# Minibinder variants against the WYL domain-containing protein from Planctomycetota

Target, WYL domain-containing protein: MSQATTHKRQAPSKSKRHQTPRQKLSLAMHDPDRWVCHITYQDRTGKRTTRLISPIRWAAKQRNLLALCISRGGPRQFTITGIESVELVKASDVLMGDSSVEEMGVTRHA

Starting design, an 80-residue minibinder: EEVLNYDLSGASPKKIRKMRRLTRIYRKLMKSGKKTLKEYAKTTSPSEKEYLMRLFNVPMAIINAVHEAADKIMAAEDDQ

Structure prediction before any mutation:
């Protein structure tokens, strides 16, 4: 009995608590029609940027990610250690400029 | 493709801006796909062919989302 609310373990809002960045990237990789990823990325110079990407494949024994950078229209490799956050976003919503992106920007956690 | 040649007669400025942005994205994805297909045809390495096929399939999948977004933008009611 590690925890008090054993009967209500299936709280509706917990569906995303166990999605790691790698799991989110993998989900988008397997369903690129539906999902893309909004990431924060720190490059080798320490510069922090945000990118909208569609993952293509793992590389370098899963230390790197090859992904399409949607705003630039071309592929790029990202080091996994440089990816600081990953958020799944519906591809059609973000291409429409939908308000769902604004709601994600309000979250303070990450 | 005709989806990004929608007749924009009477469309609001906001709808036109959204469609122009989608057109730019579409053009970049098509260019990437065409370049990748040319490299695929020249490559004999099996692992490189697999890489190029994945590099081709992802922009084509995003083009599907572009078409869906364009349909939704054009179907949305303008400010009346």
């Amino acid at each position: 009995m590690s925890q008090a609310t054993t009967h209500k373990r299936q709280a509706p809002s917990k569906s995303k608590r166990h999605q790691t960045p790698r799991q989110k990237l993998s989900l988008a990789m397997h369903d690129p029609d539906r999902w893309v990823c909004h990431i924060t990325y720190q490059d080798r110079t320490g510069k922090r940027t945000t990118r909208l990407i569609s993952p293509i494949r793992w590389a370098a024994k899963q230390r790197n990610l090859l992904a399409l950078c949607i705003s630039r229209g071309g592929p790029r490799q990202f080091t996994i250690t440089g990816i600081e956050s990953v958020e799944l976003v519906k591809a059609s919503d973000v291409l429409m400029g939908d308000s769902s992106v604004e709601e994600m920007g309000v979250t303070r956690h990450a | 493709e005709e989806v990004l040649n929608y007749d924009l007669s009477g469309a609001s400025p906001k709808k036109i801006r959204k469609m122009r942005r989608l057109t730019r994205i579409y053009r970049k994805l098509m260019k990437s796909g065409k370049k990748t297909l040319k490299e695929y045809a020249k490559t004999t390495s099996p692992s490189e062919k697999e890489y190029l096929m994945r590099l081709f399939n992802v922009p084509m999948a995003i083009i599907n989302a572009v078409h869906e977004a364009a349909d939704k933008i054009m179907a949305a009611e303008d400010d009346q």

The structures and binding effects described here are computed predictions; plausible as they may be, none has been measured.

## Around the target's Leu95 and Met96

If the starting design, which is the first working design, is edited by I25M + E68D, it is predicted to bind the target less strongly. Binder Ile25, on helix 1, makes only slight contact with target Leu95, while binder Glu68, on helix 2, rests against target Ser92. The variant's placement is too uncertain for its new contacts to be read. Aspartate is shorter than glutamate, so reach toward Ser92 may suffer, but the two substitutions are not separated. Ile25 and Glu68 stay.

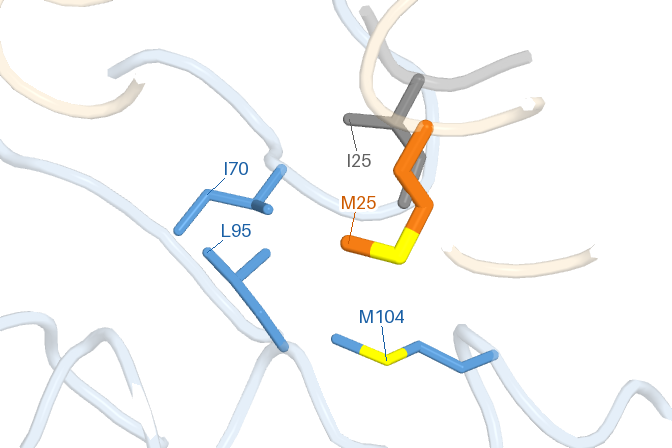
Close-up of I25M, with the old side chain in gray, the new one in orange, and target residues Ile70, Leu95 and Met104 in blue. Each close-up shows one of several predicted models, with close polar atoms joined by dashes; the text follows the consensus of the predictions, so the two can differ.

The K72H variant is predicted to show weaker binding than the working design. Lys72 sits near the end of helix 2 and lies along target Met96. With histidine, the model gives no dependable placement, so the fate of that contact is unknown. Histidine is shorter and mostly uncharged at neutral pH, which may make it a poorer cover for Met96 than lysine's long chain. Lys72 is kept.

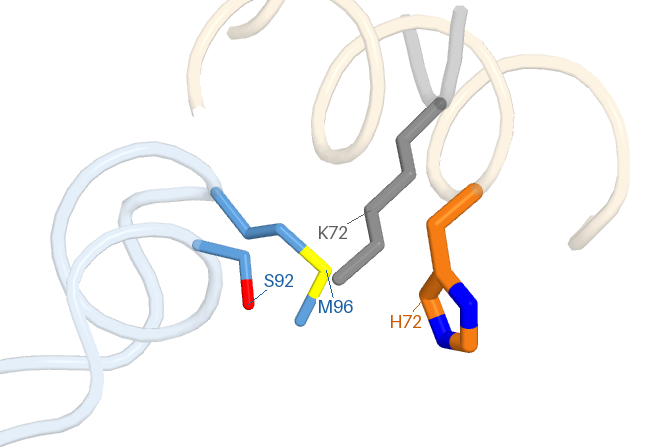
Close-up of K72H, with target residues Ser92 and Met96.

If A11L + K18R is made, the binder is predicted to bind the target better. Residue 11 is in a loop and has no steady target contact before or after. On helix 1, Lys18 hydrogen-bonds to the backbone of target Met96; Arg18 keeps that bond and also lies against Met96. Nearby, binder Ala69 and Lys72 both pick up contacts with target Ser92. Arginine's larger charged group may explain the added contact, though the share owed to A11L is unknown. Both substitutions are carried forward.

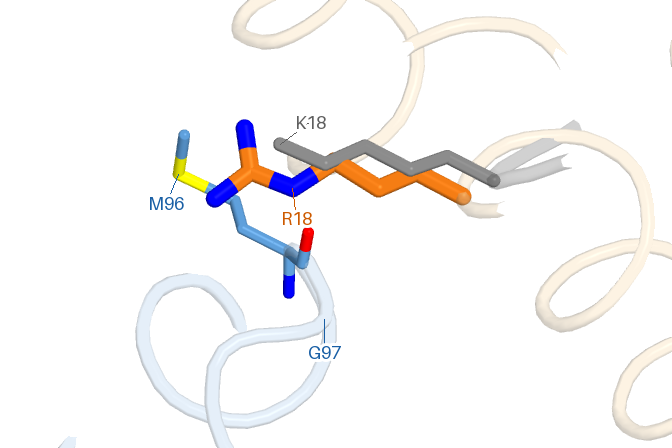
Close-up of K18R, with target residues Met96 and Gly97.

If the working design is edited by R18V + I73W, it is predicted to bind the target much less strongly. Arg18 bonds to the Met96 backbone and lies against that residue; Ile73, on helix 2, also touches Met96. Neither new residue can be placed reliably. Valine's side chain cannot form hydrogen bonds, so the link to the Met96 backbone is presumably gone, but tryptophan at 73 may contribute to the drop as well. Arg18 and Ile73 remain.

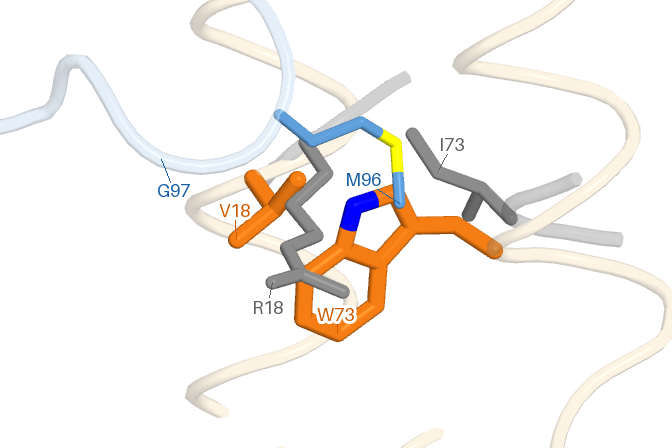
Close-up of R18V and I73W, with target residues Met96 and Gly97.

## Residue 62, midway along helix 2

The I62W variant is predicted to show stronger binding than the working design. Ile62 touches only target Ser54. Trp62 instead spreads over target Val36, Ile70, Ala91, Val94 and Leu95, and its side chain hydrogen-bonds to the backbone of Pro32. Some smaller contacts disappear, including those of Ala69 and Glu68 with Ser92. The likely reason for the predicted gain is size: a broad aromatic side chain covers far more of this nonpolar patch than isoleucine does. Trp62 joins the working design.

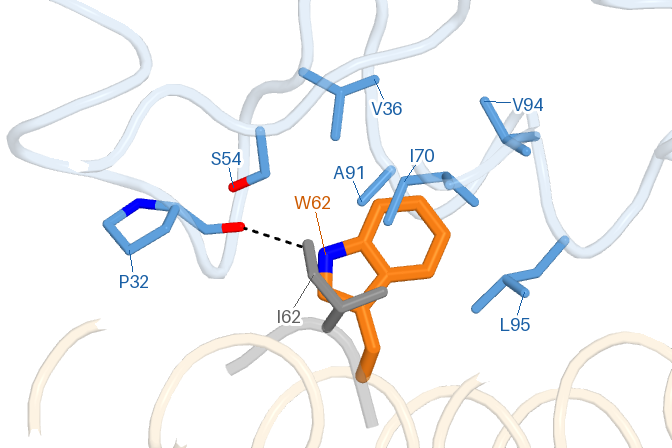
Close-up of I62W, with target residues Pro32, Val36, Ser54, Ile70, Ala91, Val94 and Leu95.

## Arg21 and its neighbors, with Tyr51 opposite

If R21M + K28R + A65V is made, the binder is predicted to bind the target much worse. On helix 1, Arg21 hydrogen-bonds to the backbone of target Val94, Leu95, Gly97 and Ser99, and Lys28 forms a salt bridge with target Glu102. Ala65, on helix 2, only grazes Leu95. The variant has no trustworthy placement. Methionine carries no charge and cannot replace arginine's hydrogen bonds, a plausible part of the loss, yet three changes are mixed here. All three are dropped.

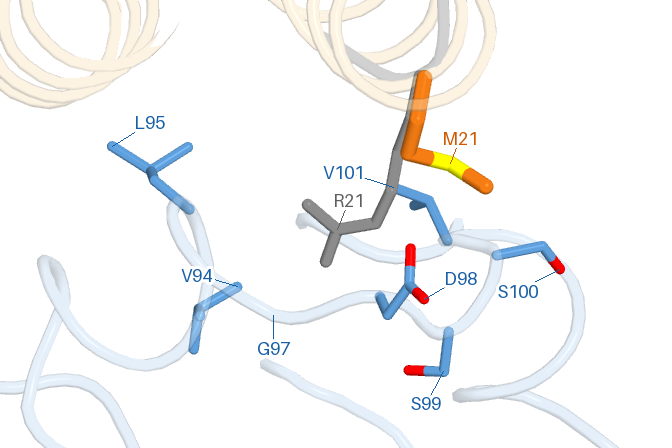
Close-up of R21M, laid onto the earlier design's pose, with target residues Val94, Leu95, Gly97, Asp98, Ser99, Ser100 and Val101.

If the working design is edited by L22N + Y51K + K72R, it is predicted to bind the target much less strongly. Asn22 still touches target Leu95 and adds a hydrogen bond to its backbone, and Arg72 stays against Met96 as Lys72 did. The clearest change is on helix 2, where Tyr51 covers target Ile56, Arg57 and Leu66 but Lys51 has only a faint contact with Arg57. Losing the aromatic ring may matter most, though this variant cannot show it. The working design keeps Leu22, Tyr51 and Lys72.

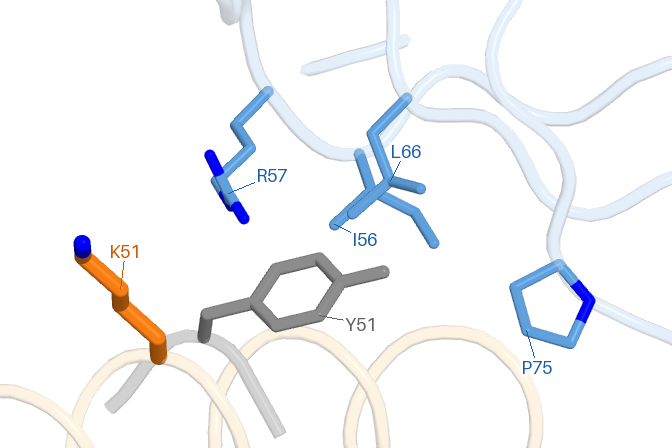
Close-up of Y51K, with target residues Ile56, Arg57, Leu66 and Pro75.

The R21V variant is predicted to show much weaker binding than the working design. This time residue 21 changes alone. Arg21 holds the backbone of the target's 94–99 stretch and lies against Gly97, Asp98 and Ser99; valine's placement cannot be read with confidence. Valine is short, uncharged and unable to form side-chain hydrogen bonds, so it probably gives up most of what arginine does beside acidic Asp98. Arg21 stays.

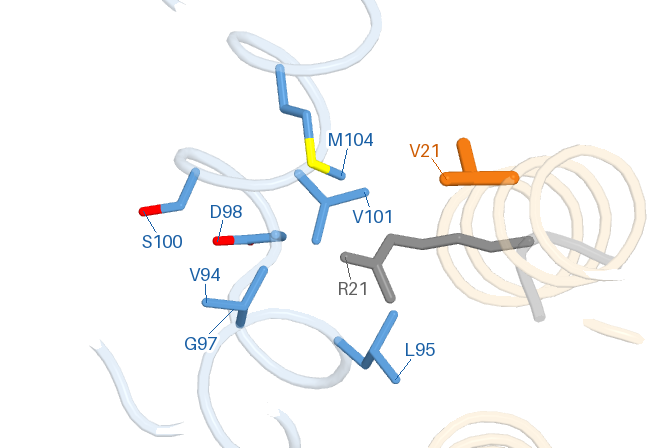
Close-up of R21V, with target residues Val94, Leu95, Gly97, Asp98, Ser100, Val101 and Met104.

## Helix 2 across the target's strands

If L55R is made, the binder is predicted to bind the target worse. Leu55 sits on helix 2 against target Ile56 and Pro75, and Arg55 touches the same two residues, so the list of contacts does not explain the result. The character of the contact may: a charged side chain is a poor match for two nonpolar neighbors. Leu55 is retained.

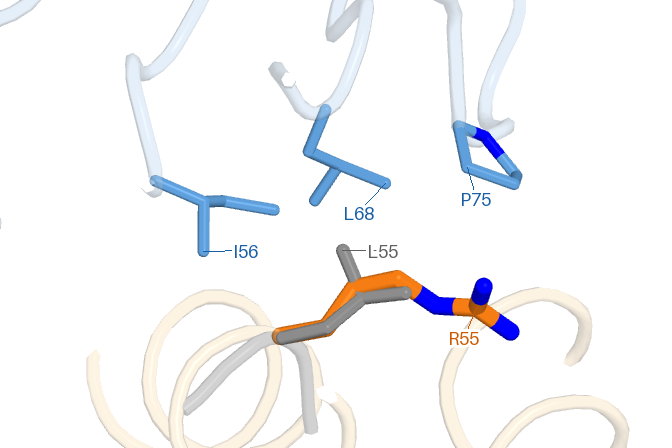
Close-up of L55R, with target residues Ile56, Leu68 and Pro75.

If the working design is edited by E48D, it is predicted to bind the target just as strongly. Glu48, near the start of helix 2, forms a salt bridge with target Arg57. Asp48 has the same charge on a shorter side chain and makes no steady contact. The salt bridge therefore seems to add little in the model, at least in this setting. With nothing gained, Glu48 is left in place.

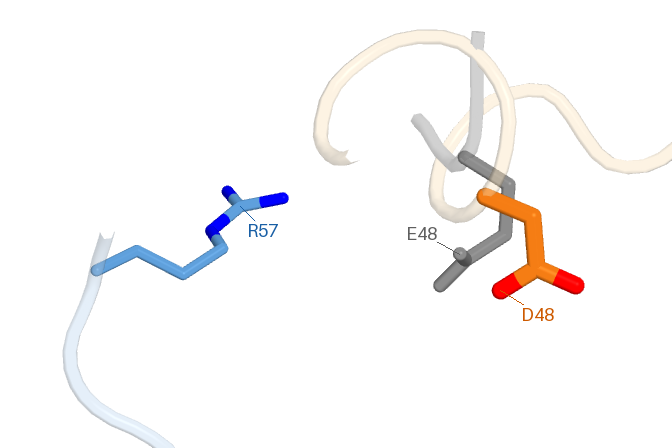
Close-up of E48D, with target residue Arg57.

The T23D + P59T variant is predicted to show stronger binding than the working design. Residue 23, on helix 1, has no steady target contact in either form. On helix 2, Pro59 lies against target Leu68, whereas Thr59 scarcely meets it. Binder Leu29 and Trp62 now reach Leu68 instead, while Arg21 no longer rests on Gly97. Those shifts may offset one another, but they do not clearly explain the gain, nor show which substitution brings it. Asp23 and Thr59 are both carried forward.

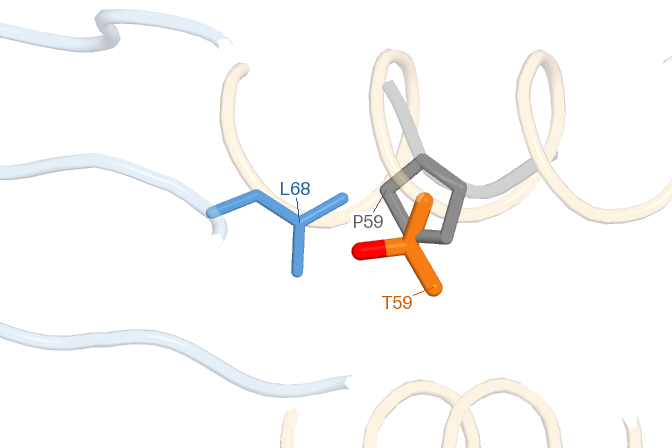
Close-up of P59T, with target residue Leu68.

If Y51K is made, the binder is predicted to bind the target much worse. Here the substitution stands alone. Tyr51 spans target Ile56, Arg57 and Leu66; Lys51 keeps only Arg57. Elsewhere on helix 2, Leu55 loses Leu68 and Val58 loses Pro32. A likely reason is that lysine replaces an aromatic ring with a positive charge, next to an arginine that is also positive. Tyr51 stays.

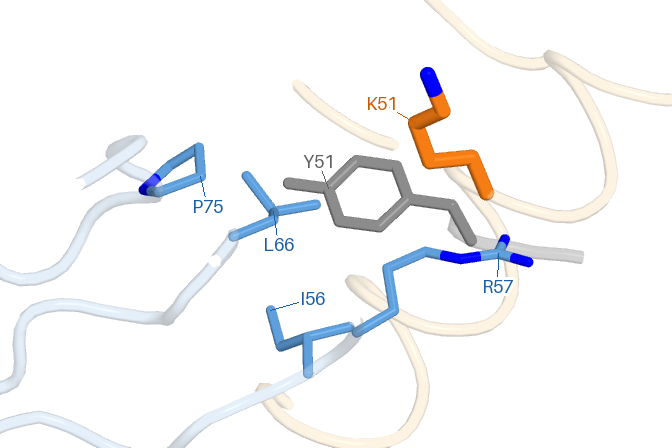
Close-up of Y51K, with target residues Ile56, Arg57, Leu66 and Pro75.

If the working design is edited by A65G, it is predicted to bind the target more strongly. Residue 65, on helix 2, has the same slight contact with target Leu95 as alanine or glycine, and neighboring Val66 even loses its own contact with Leu95. The contacts do not account for the gain. Glycine is smaller, so a little extra room near Leu95 is one possibility. Gly65 enters the working design.

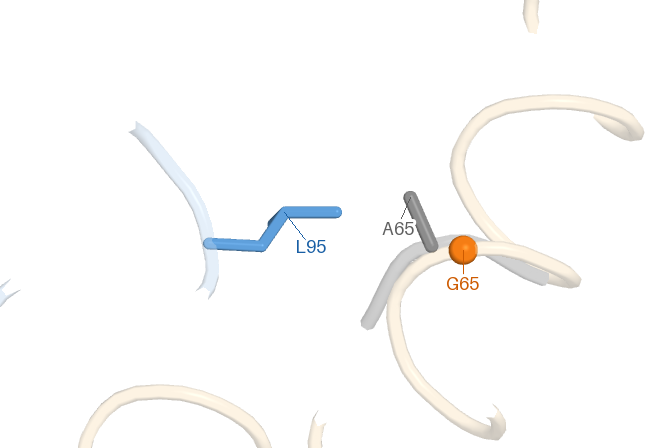
Close-up of A65G, with target residue Leu95.

## Helix 1 beside Leu95 and Asp98, helix 2 beside Leu68 and Pro75

The K14R + L22K + I25L variant is predicted to show stronger binding than the working design. All three positions are on helix 1. Arg14 forms a salt bridge with target Asp98, which Lys14 does not reach. Lys22 trades leucine's contact with Leu95 for a hydrogen bond to that residue's backbone. Leu25 leaves Leu95 and lightly meets Ile70 and Gly73. Arg21 gives up its hydrogen bonds to Val94 and Leu95. The new charge pairing with Asp98 may help, but the gain belongs to the set. All three are carried forward.

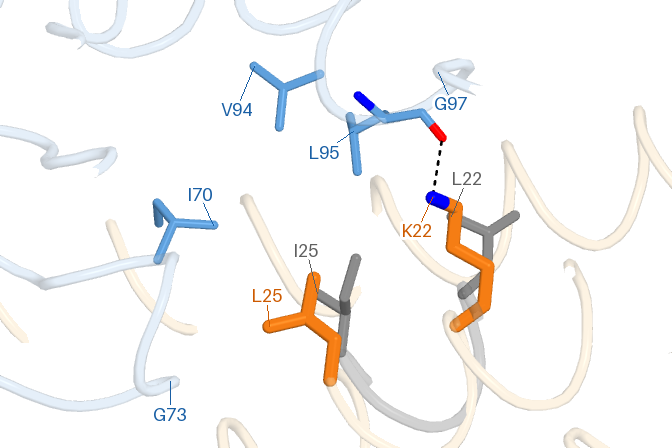
Close-up of L22K and I25L, with target residues Ile70, Gly73, Val94, Leu95 and Gly97.

If L55I is made, the binder is predicted to bind the target worse. In the current working design, Leu55 lies against target Leu68 and Pro75; Ile55 lies against Ile56 and Pro75. Val58 gains Leu68 but loses Pro32, and Lys28 leaves Gly73. Both side chains are nonpolar and equal in size, so polarity cannot be the cause; the different branching may fit this spot less well. Leu55 stays.

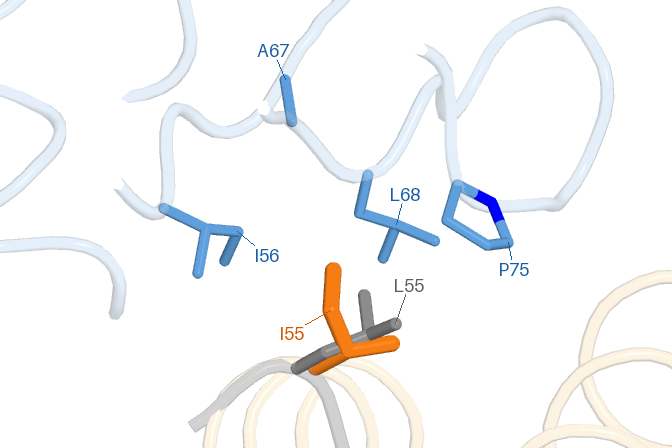
Close-up of L55I, with target residues Ile56, Ala67, Leu68 and Pro75.

If the working design is edited by R21Q + S32W + A69W, it is predicted to bind the target less strongly. Arg21 now hydrogen-bonds to the backbone of target Asp98, forms a salt bridge with Glu103 and touches Ser100; Gln21 keeps only Ser100. Trp32 covers Gly74 and Pro75, and Trp69 hydrogen-bonds to the Leu95 backbone and touches Met96, while Arg18 loses its hydrogen bond to Met96 and Lys72 its contact there. Glutamine has no charge to pair with Glu103, which may outweigh the new aromatic contacts. None of the three is kept.

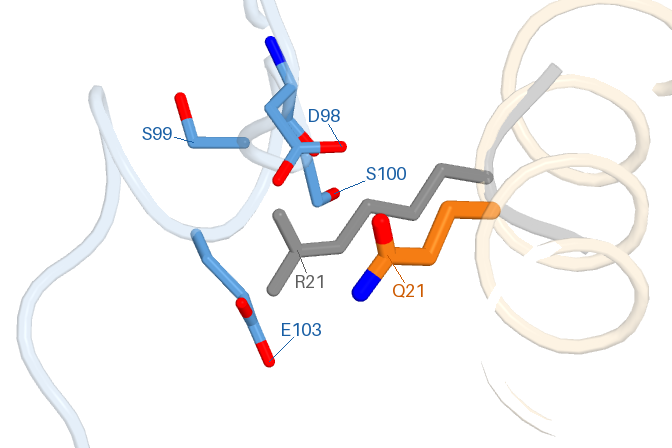
Close-up of R21Q, with target residues Asp98, Ser99, Ser100 and Glu103.

The R14K + R17N + V58P variant is predicted to show much weaker binding than the working design. Lys14 loses the salt bridge with target Asp98, residue 17 has no steady target contact in either form, and Pro58 keeps Ile56 but loses Pro32. Proline generally suits the middle of a helix badly, so position 58 is a reasonable suspect, though the variant does not isolate it. Arg14, Arg17 and Val58 remain.

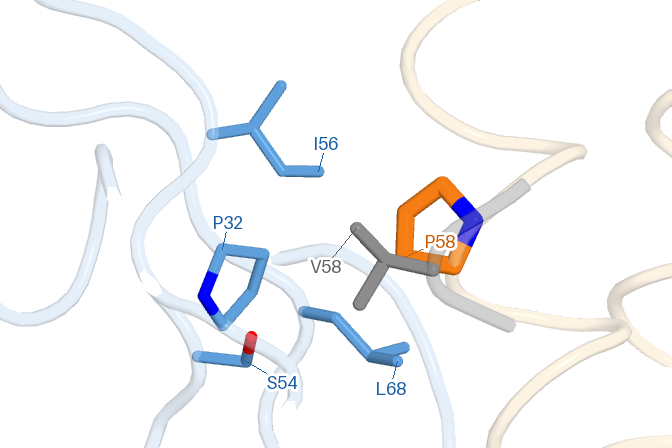
Close-up of V58P, with target residues Pro32, Ser54, Ile56 and Leu68.

## The final design

The best design overall is the one completed by K14R + L22K + I25L. It also carries A11L, K18R, T23D, P59T, I62W and A65G, and is predicted to bind far more strongly than the starting design.

Final design: EEVLNYDLSGLSPRKIRRMRRKDRLYRKLMKSGKKTLKEYAKTTSPSEKEYLMRLFNVTMAWINGVHEAADKIMAAEDDQ

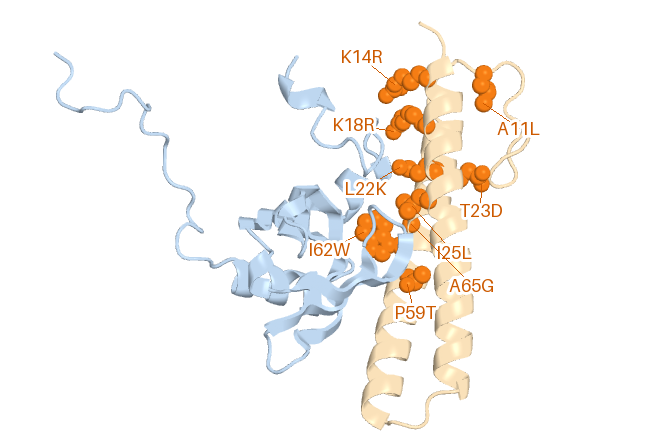
The whole final complex, with the target in pale blue, the binder in pale orange, and side chains that differ from the starting design as orange spheres.

## What this target wants from a binder

The predictions favor a positively charged helix 1 facing the target's 94–103 stretch, which offers open backbone positions and the acids Asp98, Glu102 and Glu103. Arginine at 21 has the firmest support: valine alone is predicted to be much worse, and the variants with methionine or glutamine also lose ground, though in company. Arginine at 18 and 14 and lysine at 22 fit the same pattern, but each was only tested alongside other changes.

Helix 2 calls for nonpolar and aromatic side chains over the strands. Tryptophan at 62 is favored on its own evidence, covering the patch from Val36 to Leu95. Tyrosine at 51 is just as clear, since lysine alone is predicted to be much worse there. Leucine at 55 is preferred to both arginine and isoleucine, so shape seems to count as well as polarity. At 65, small is favored: glycine improves on alanine, and the only variant with valine does badly, with two other changes present.

At 72, lysine over Met96 is preferred to histidine; arginine is unresolved, because it was tried only together with L22N and Y51K. Position 48 appears tolerant, with aspartate predicted to do as well as glutamate.

What to avoid, on these predictions, is uncharged side chains at 21 and a positive charge at 51 or 55. Proline at 58 and tryptophan at 69 or 73 deserve caution rather than a verdict, since each appears only in a weaker-ranked variant with other changes. More contact is not a reliable guide either: A65G gains in the predictions without any new contact, and the variant with two added tryptophans still falls behind.